# Fitting a minibinder to a DUF2017 family protein

The site on this DUF2017 family protein, from an Actinomycetes bacterium, mixes nonpolar helical surface with acidic side chains and polar loops. A binder must cover the greasy parts without stranding polar groups that lose their water. Ours has 64 residues. All structures and binding effects here come from computation, not measurement.

Target: MTDMRHGFTRDRRGVLWLRVEPVGVVVLNDLAQQLRDLVAPSVPDPSVEVDPLAALVGIEAHTPVSDDPAVQRLFPAAYRDDDDASADFRRFTERSLREGKLHRAEVVLGGLARLGAGEGRLSLTAEEAQAWLGTLNDLRLVLASRLGVDDDEGQWRERVASIPESQHLAMLYDWLTWLQDSLLEALTR

Starting binder: MKKEEVLEIFKELFKLFKPPNPHNPKEDYKEAFEQFIKHYGLSELSDEEFDELFEEAYKEVMGR

In silico complex, binder last:
């Protein structure tokens, strides 16, 4: 039985291509939107009423730490309990990382919109391929947090197997791992 | 949503997640498909309709 899953490939001319089944486009679009929302900076929405004085002076001196455990996997340095100087450095670094992850997720969402509009496949530049690689890695980290993935693969898979509500997440995690591997293989050919 | 469209969605889900094998029992796929249909609002099937279409797609993927 051949593996019929679509993924990343490189053609004879060296062009990187992506094909994803229609259901896969729907799933990736939902996951990438959730990731975008999770990593978005704490910046006031222009449509939300904000105290003009507070907005002017940057009243949010500290970016609120999300209660979502996935944020700790995405930004591990930001959750160390350090002195004030370290906190300032981590806040600056976290903002820069969030902006990078946000940009890469937006590139991925743009590609998914074209696939959803009926393009059968996407060609990718080197920069777009890097955005996909980073976003797939970020999605895997989020799912790993939801699943409780650790170094003992047999154990966490047994835990997940006993939770029917988590079966689809485990299968998504495995699919995203395979998809990322196809991209890495296409990049190294 | 028509039965043919749902059947194609189930076949796509099998393609997405790899064909069934001994390490992923049929019931695990069935549970995962239920969550996908529910979460993404892909279809409003009765339990009987879901089981019928799932079994048809599973049989086609397994070739038996």
């Amino acid at each position: 039985m051949t593996d019929m899953r679509h993924g990343f490939t490189r053609d004879r001319r060296g062009v990187l291509w992506l094909r994803v089944e229609p259901v896969g486009v729907v799933v990736l679009n939902d996951l990438a939107q959730q990731l975008r929302d999770l990593v978005a900076p704490s910046v006031p929405d222009p449509s939300v009423e904000v105290d003009p004085l507070a907005a002017l002076v940057g009243i949010e001196a500290h970016t609120p730490v999300s209660d979502d455990p996935a944020v700790q996997r995405l930004f591990p340095a930001a959750y160390r309990d350090d002195d004030d100087a370290s906190a300032d450095f981590r806040r600056f670094t976290e903002r820069s990382l969030r902006e990078g992850k946000l940009h890469r997720a937006e590139v991925v969402l743009g590609g998914l919109a074209r696939l959803g509009a009926g393009e059968g496949r996407l060609s990718l530049t080197a920069e777009e391929a890097q955005a996909w690689l980073g976003t797939l890695n970020d999605l895997r980290l989020v799912l790993a947090s939801r699943l409780g993935v650790d170094d003992d693969e047999g154990q966490w898979r047994e835990r997940v197997a006993s939770i029917p509500e988590s079966q689809h997440l485990a299968m998504l995690y495995d699919w995203l791992t395979w998809l990322q591997d196809s991209l890495l293989e296409a990049l190294t050919r | 949503m028509k039965k043919e469209e749902v059947l194609e969605i189930f076949k796509e889900l099998f393609k997405l997640f790899k064909p069934p094998n001994p390490h992923n029992p049929k019931e695990d796929y069935k549970e995962a498909f239920e969550q996908f249909i529910k979460h993404y609002g892909l279809s409003e099937l009765s339990d009987e309709e879901f089981d019928e279409l799932f079994e048809e797609a599973y049989k086609e993927v397994m070739g038996r």

Each mutant is built on, and compared with, the best design so far. Mutations always refer to binder residues.

## The binder's two helices and connecting loop

Problem: Is Phe17→Tyr, in the loop, bad news for predicted binding?

Solution: Yes, it is. Phe17 rests on the target's Met171, Leu172 and Trp175, whereas the mutant cannot be placed reliably. The added hydroxyl may fit poorly in this arrangement. Phe17 stays.

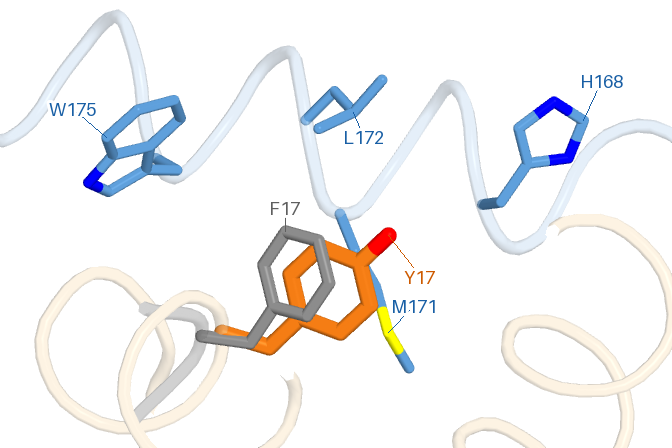
Phe17→Tyr by the target's Met171, Leu172 and Trp175, with the old side chain gray, the new orange and target residues blue. These views use one predicted model apiece and draw its polar contacts as dashes; only those that persist from model to model count as bonds in the text.

Problem: Imagine changing only Gln35→Ser, in the second helix. How does modelled affinity compare?

Solution: It is higher, and Ser35 is kept. Glutamine merely leans on the target's His168. Serine also hydrogen-bonds to it and to the backbone of Pro164 and Glu165, probably because its short side chain lets the hydroxyl tuck in close.

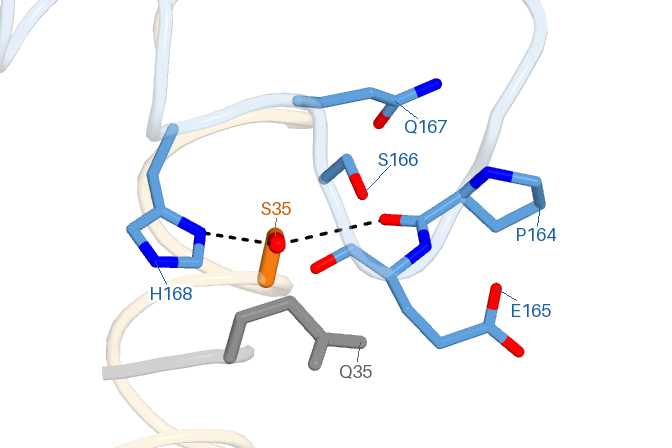
Gln35→Ser beside target residues Pro164 through His168.

Problem: Is Leu13→Met, in the first helix, predicted to be enhancing, neutral or detrimental?

Solution: Enhancing, so Met13 is carried forward. Both side chains touch the target's Val23, which leaves the gain unexplained locally. Flexible methionine may help its neighbors settle: binder Phe17 now reaches Val23, and binder Pro20's backbone hydrogen-bonds to the target's Arg157.

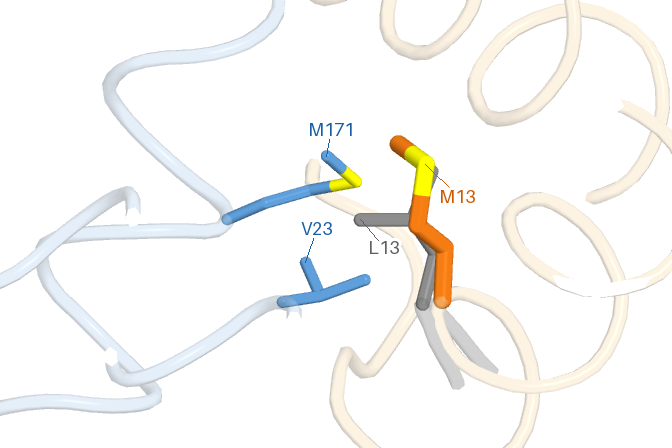
Leu13→Met with the target's Val23 and Met171.

Problem: Does Glu12→Arg/Met13→Ile/Tyr40→Phe push predicted affinity up or down?

Solution: Far down, with no dependable pose, so all three are dropped. Glu12 hydrogen-bonds to the backbone of the target's Val23, and Met13 touches that valine. Tyr40, in the second helix, hydrogen-bonds to the target's Asp30, which phenylalanine cannot do. No single mutation can be blamed.

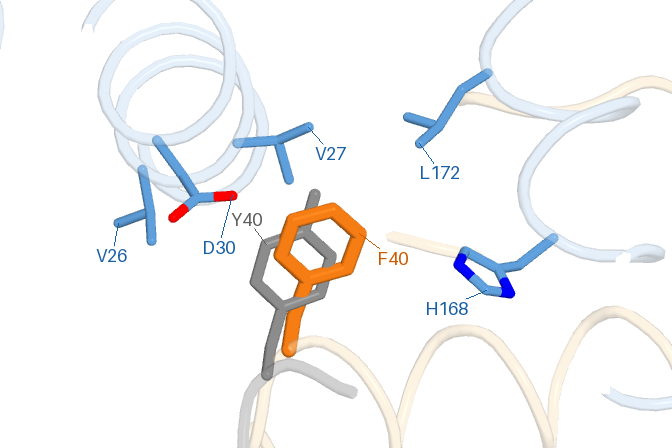
Tyr40→Phe near the target's Val26, Val27 and Asp30.

Problem: Would His39→Tyr, in the second helix, hurt computed binding?

Solution: It neither hurts nor helps, and His39 stays. Tyrosine keeps the contact with the target's His168 and adds hydrogen bonds to Asp30 and Gln34. These may only repay the cost of displacing water, and binder Phe17 meanwhile loses the target's Val23.

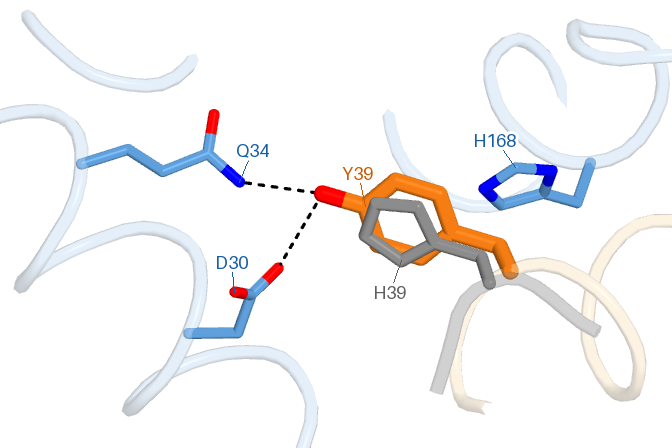
His39→Tyr with the target's Asp30, Gln34 and His168.

## The surface around the target's Trp175

Problem: Picture Phe17→Tyr again, now alongside Ser35 and Met13. What affinity is expected?

Solution: Lower than the reference, so Phe17 remains. The binder shifts, and the ring leaves the target's Val23, Leu172 and Trp175 to lie on Ala170 and Met171. Binder Glu12 loses its hydrogen bond to Val23's backbone, and the new contacts apparently fail to compensate.

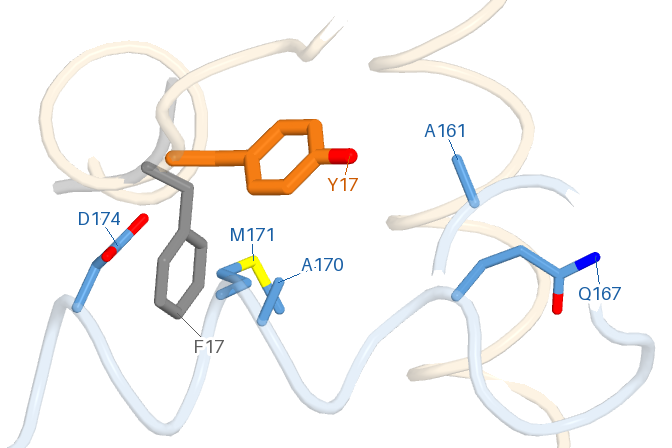
Phe17→Tyr near the target's Ala170 and Met171, with the old binder laid onto the new pose.

Problem: Classify the predicted effect of Glu12→Gln/Lys15→Arg/Leu16→Glu, all in the first helix.

Solution: Enhancing, and all three are kept. Gln12 preserves glutamate's contacts while removing a negative charge near the target's Glu21. Lys15 only grazes the target's Arg5, but Arg15 forms a salt bridge with Glu21. Glu16 touches the target's Trp175, as leucine does, and adds hydrogen bonds to it and to Glu21's backbone. This polar network plausibly helps, though the credit cannot be divided.

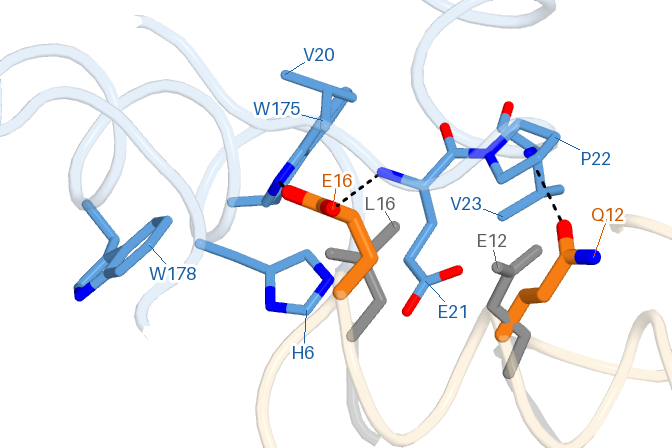
Leu16→Glu/Glu12→Gln with the target's Glu21, Val23 and Trp175.

Problem: Which way does Gln12→Arg/Glu16→Val/Ala32→Arg move modelled affinity?

Solution: Sharply down, and the mutant, lacking a credible pose, is discarded. Valine cannot make Glu16's side-chain hydrogen bonds. Arginines replace Gln12, bonded to the backbone of the target's Val23, and little Ala32, which lies against the target's Met171. Lost bonds or crowding could each be responsible.

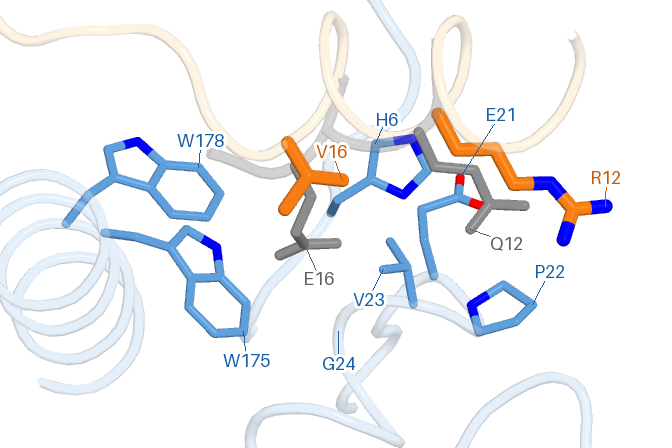
Glu16→Val/Gln12→Arg near the target's Glu21, Val23 and Trp175.

## The surface around the target's His168

Problem: Is Lys18→Leu/Phe36→Leu/His39→Phe bad for predicted binding?

Solution: Yes, very bad, and none is kept. Beforehand, Lys18 touches the target's Trp178, Phe36 spans Val23, Val27 and His168, and His39 also meets His168. Afterward, the binder's placement is uncertain. Losing the broad ring at 36 may leave a gap, but that mutation is not tested alone.

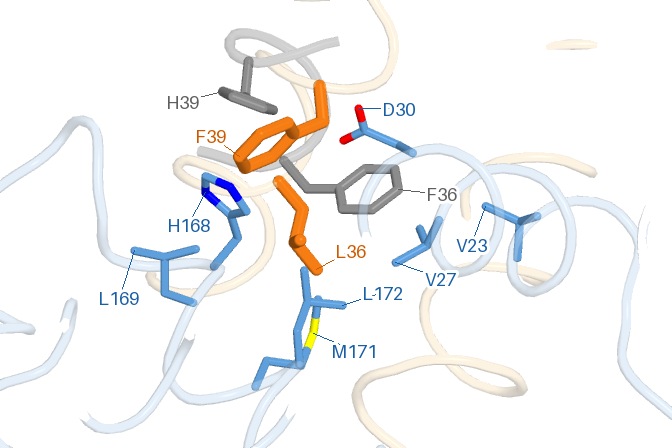
Phe36→Leu/His39→Phe near the target's Val23, Val27 and His168, with the mutant laid onto the earlier pose.

Problem: Suppose the only difference is Ser35→Met. How does computed affinity compare?

Solution: It is much lower, so Ser35 stays. Serine hydrogen-bonds to the target's His168 side chain and to the backbone of Pro164, Glu165, Gln167 and His168. Methionine just rests against Glu165 and His168, presumably leaving those polar groups unsatisfied.

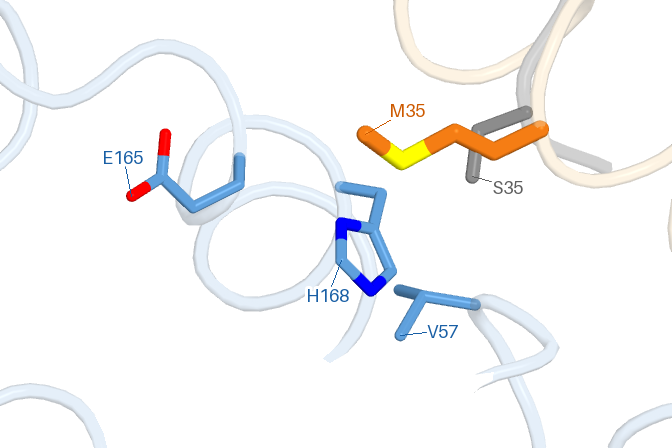
Ser35→Met by the target's Glu165 and His168, with the old binder laid onto the new pose.

Problem: In the model, is Lys18→Arg/Phe36→Trp/Tyr40→Trp enhancing, neutral or detrimental?

Solution: Detrimental, and it is set aside. Arg18 lets go of the target's Trp178, while Trp36 trades Val23 for Met171 and Leu172. Trp40 only brushes the target's Asp30, losing tyrosine's hydrogen bond and its contact with Val27. The larger rings may fit less well, though their effects are not separated.

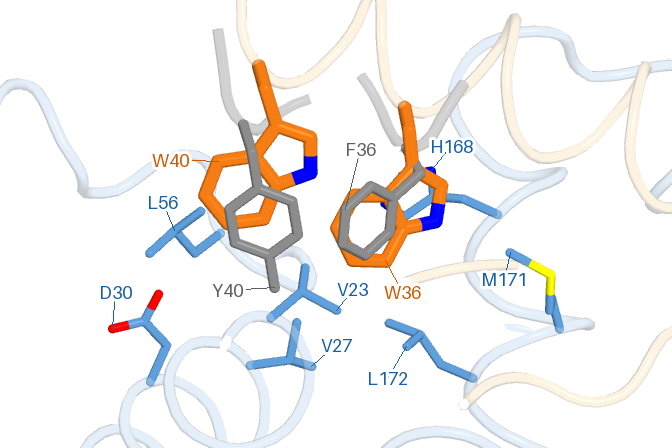
Phe36→Trp/Tyr40→Trp with the target's Val23, Val27, Asp30 and His168.

Problem: Does Lys18→Phe, in the loop, raise or lower expected affinity?

Solution: Neither, it seems, and Lys18 remains. Lysine touches the target's Trp178, while phenylalanine finds no lasting partner. That contact probably contributes little in this pose.

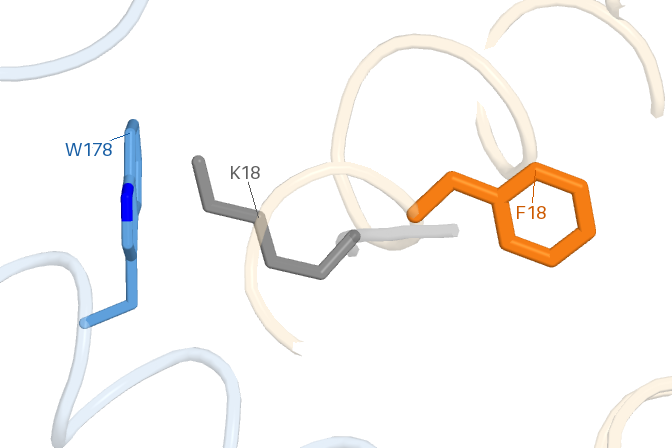
Lys18→Phe with the target's Trp178.

Problem: May I ask whether Ser35→Asn harms predicted binding?

Solution: Yes, severely, so Ser35 is retained. Asparagine touches the target's Glu165 and His168, but of serine's hydrogen bonds it keeps only the one to Pro164's backbone. Together with glutamine and methionine, it suggests that this spot needs smallness as well as polarity.

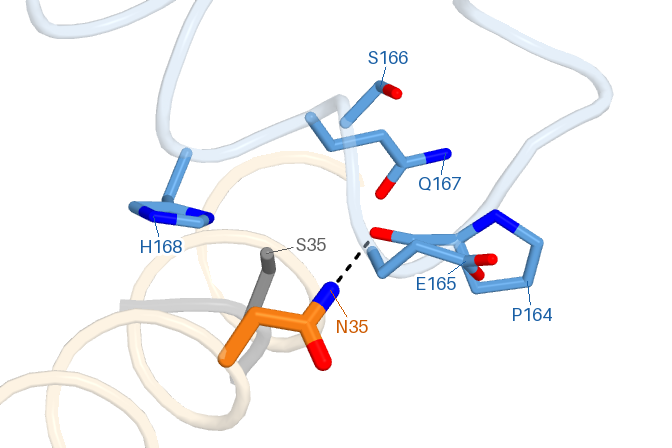
Ser35→Asn beside target residues Pro164 through His168.

## The surface around the target's Met171

Problem: Imagine Phe33→Gln alone, in the second helix. Where does modelled affinity land?

Solution: Far below the reference, and Phe33 stays. Its ring lies against the target's Met171, whereas glutamine makes no persistent contact. One lost contact hardly explains so large a drop, so the ring may also support the binder's fold.

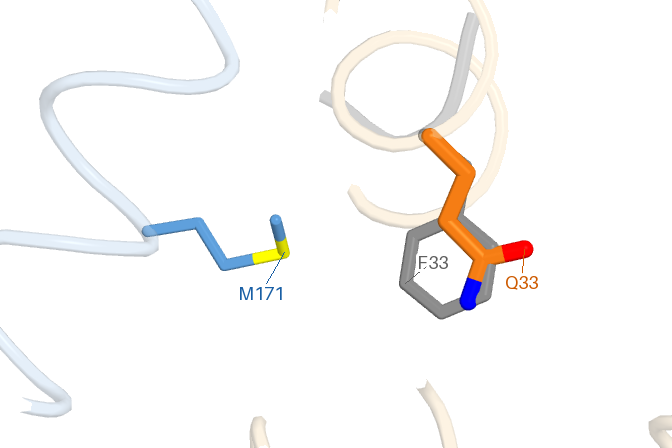
Phe33→Gln with the target's Met171.

Problem: How would you classify the predicted effect of Phe17→Tyr, now with Gln12, Arg15 and Glu16 present?

Solution: Enhancing, and Tyr17 is kept. Again the pose shifts, and the ring leaves the target's Val23, Leu172 and Trp175 for Ala170 and Met171. Binder Gln12 loses its bond to Val23's backbone, while binder Met1, Glu5 and Glu8 gain the target's Val23, Pro22 and Glu21, respectively. Tyrosine's own contacts match those of the previous attempt, so the reversal probably comes from the altered first helix suiting the shifted pose.

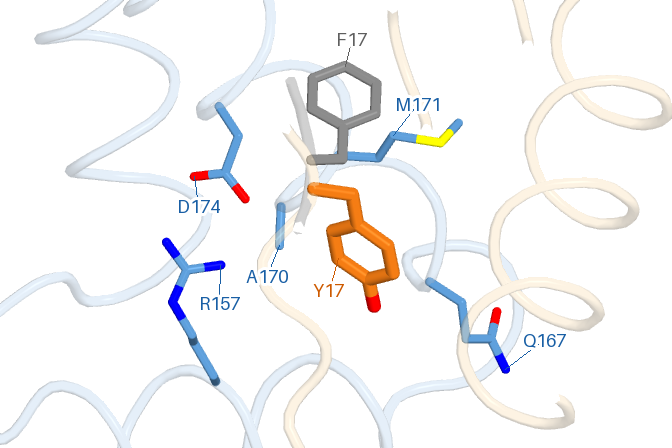
Phe17→Tyr near the target's Ala170 and Met171, with the old binder laid onto the new pose.

## What this target wants

The best design overall carries Glu12→Gln/Leu13→Met/Lys15→Arg/Leu16→Glu/Phe17→Tyr/Gln35→Ser. It is predicted to bind far better than the start, with a confidently modelled interface.

Its sequence: MKKEEVLEIFKQMFREYKPPNPHNPKEDYKEAFESFIKHYGLSELSDEEFDELFEEAYKEVMGR

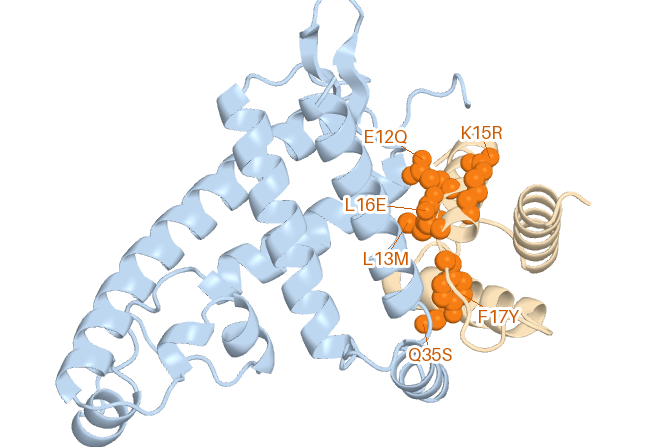
The whole final complex, target pale blue and binder pale orange, with side chains that differ from the start as orange spheres.

The predictions favor a nonpolar center, with binder Met13 on the target's Met171, Leu172 and Trp175, and binder Phe36 across Val23, Val27, His168, Met171 and Leu172. They also favor keeping binder Phe33, perhaps partly for the fold.

Around that center, they favor well-fitted polar groups: a small hydroxyl at binder position 35 for the target's His168 and the loop before it, and Tyr40 for the target's Asp30, although position 40 is never varied alone. Binder Gln12, Arg15 and Glu16 are favored as a set, and Tyr17 only in their company. In the resulting pose, Gln12 hydrogen-bonds to the target's Trp175, and Glu16 lies against Asp174 and Trp178.

The predictions argue against larger side chains at 35, glutamine at 33, and the combinations that put arginine at 12 or replace Phe36 or Tyr40. Phenylalanine at 18 and tyrosine at 39 bring no predicted gain.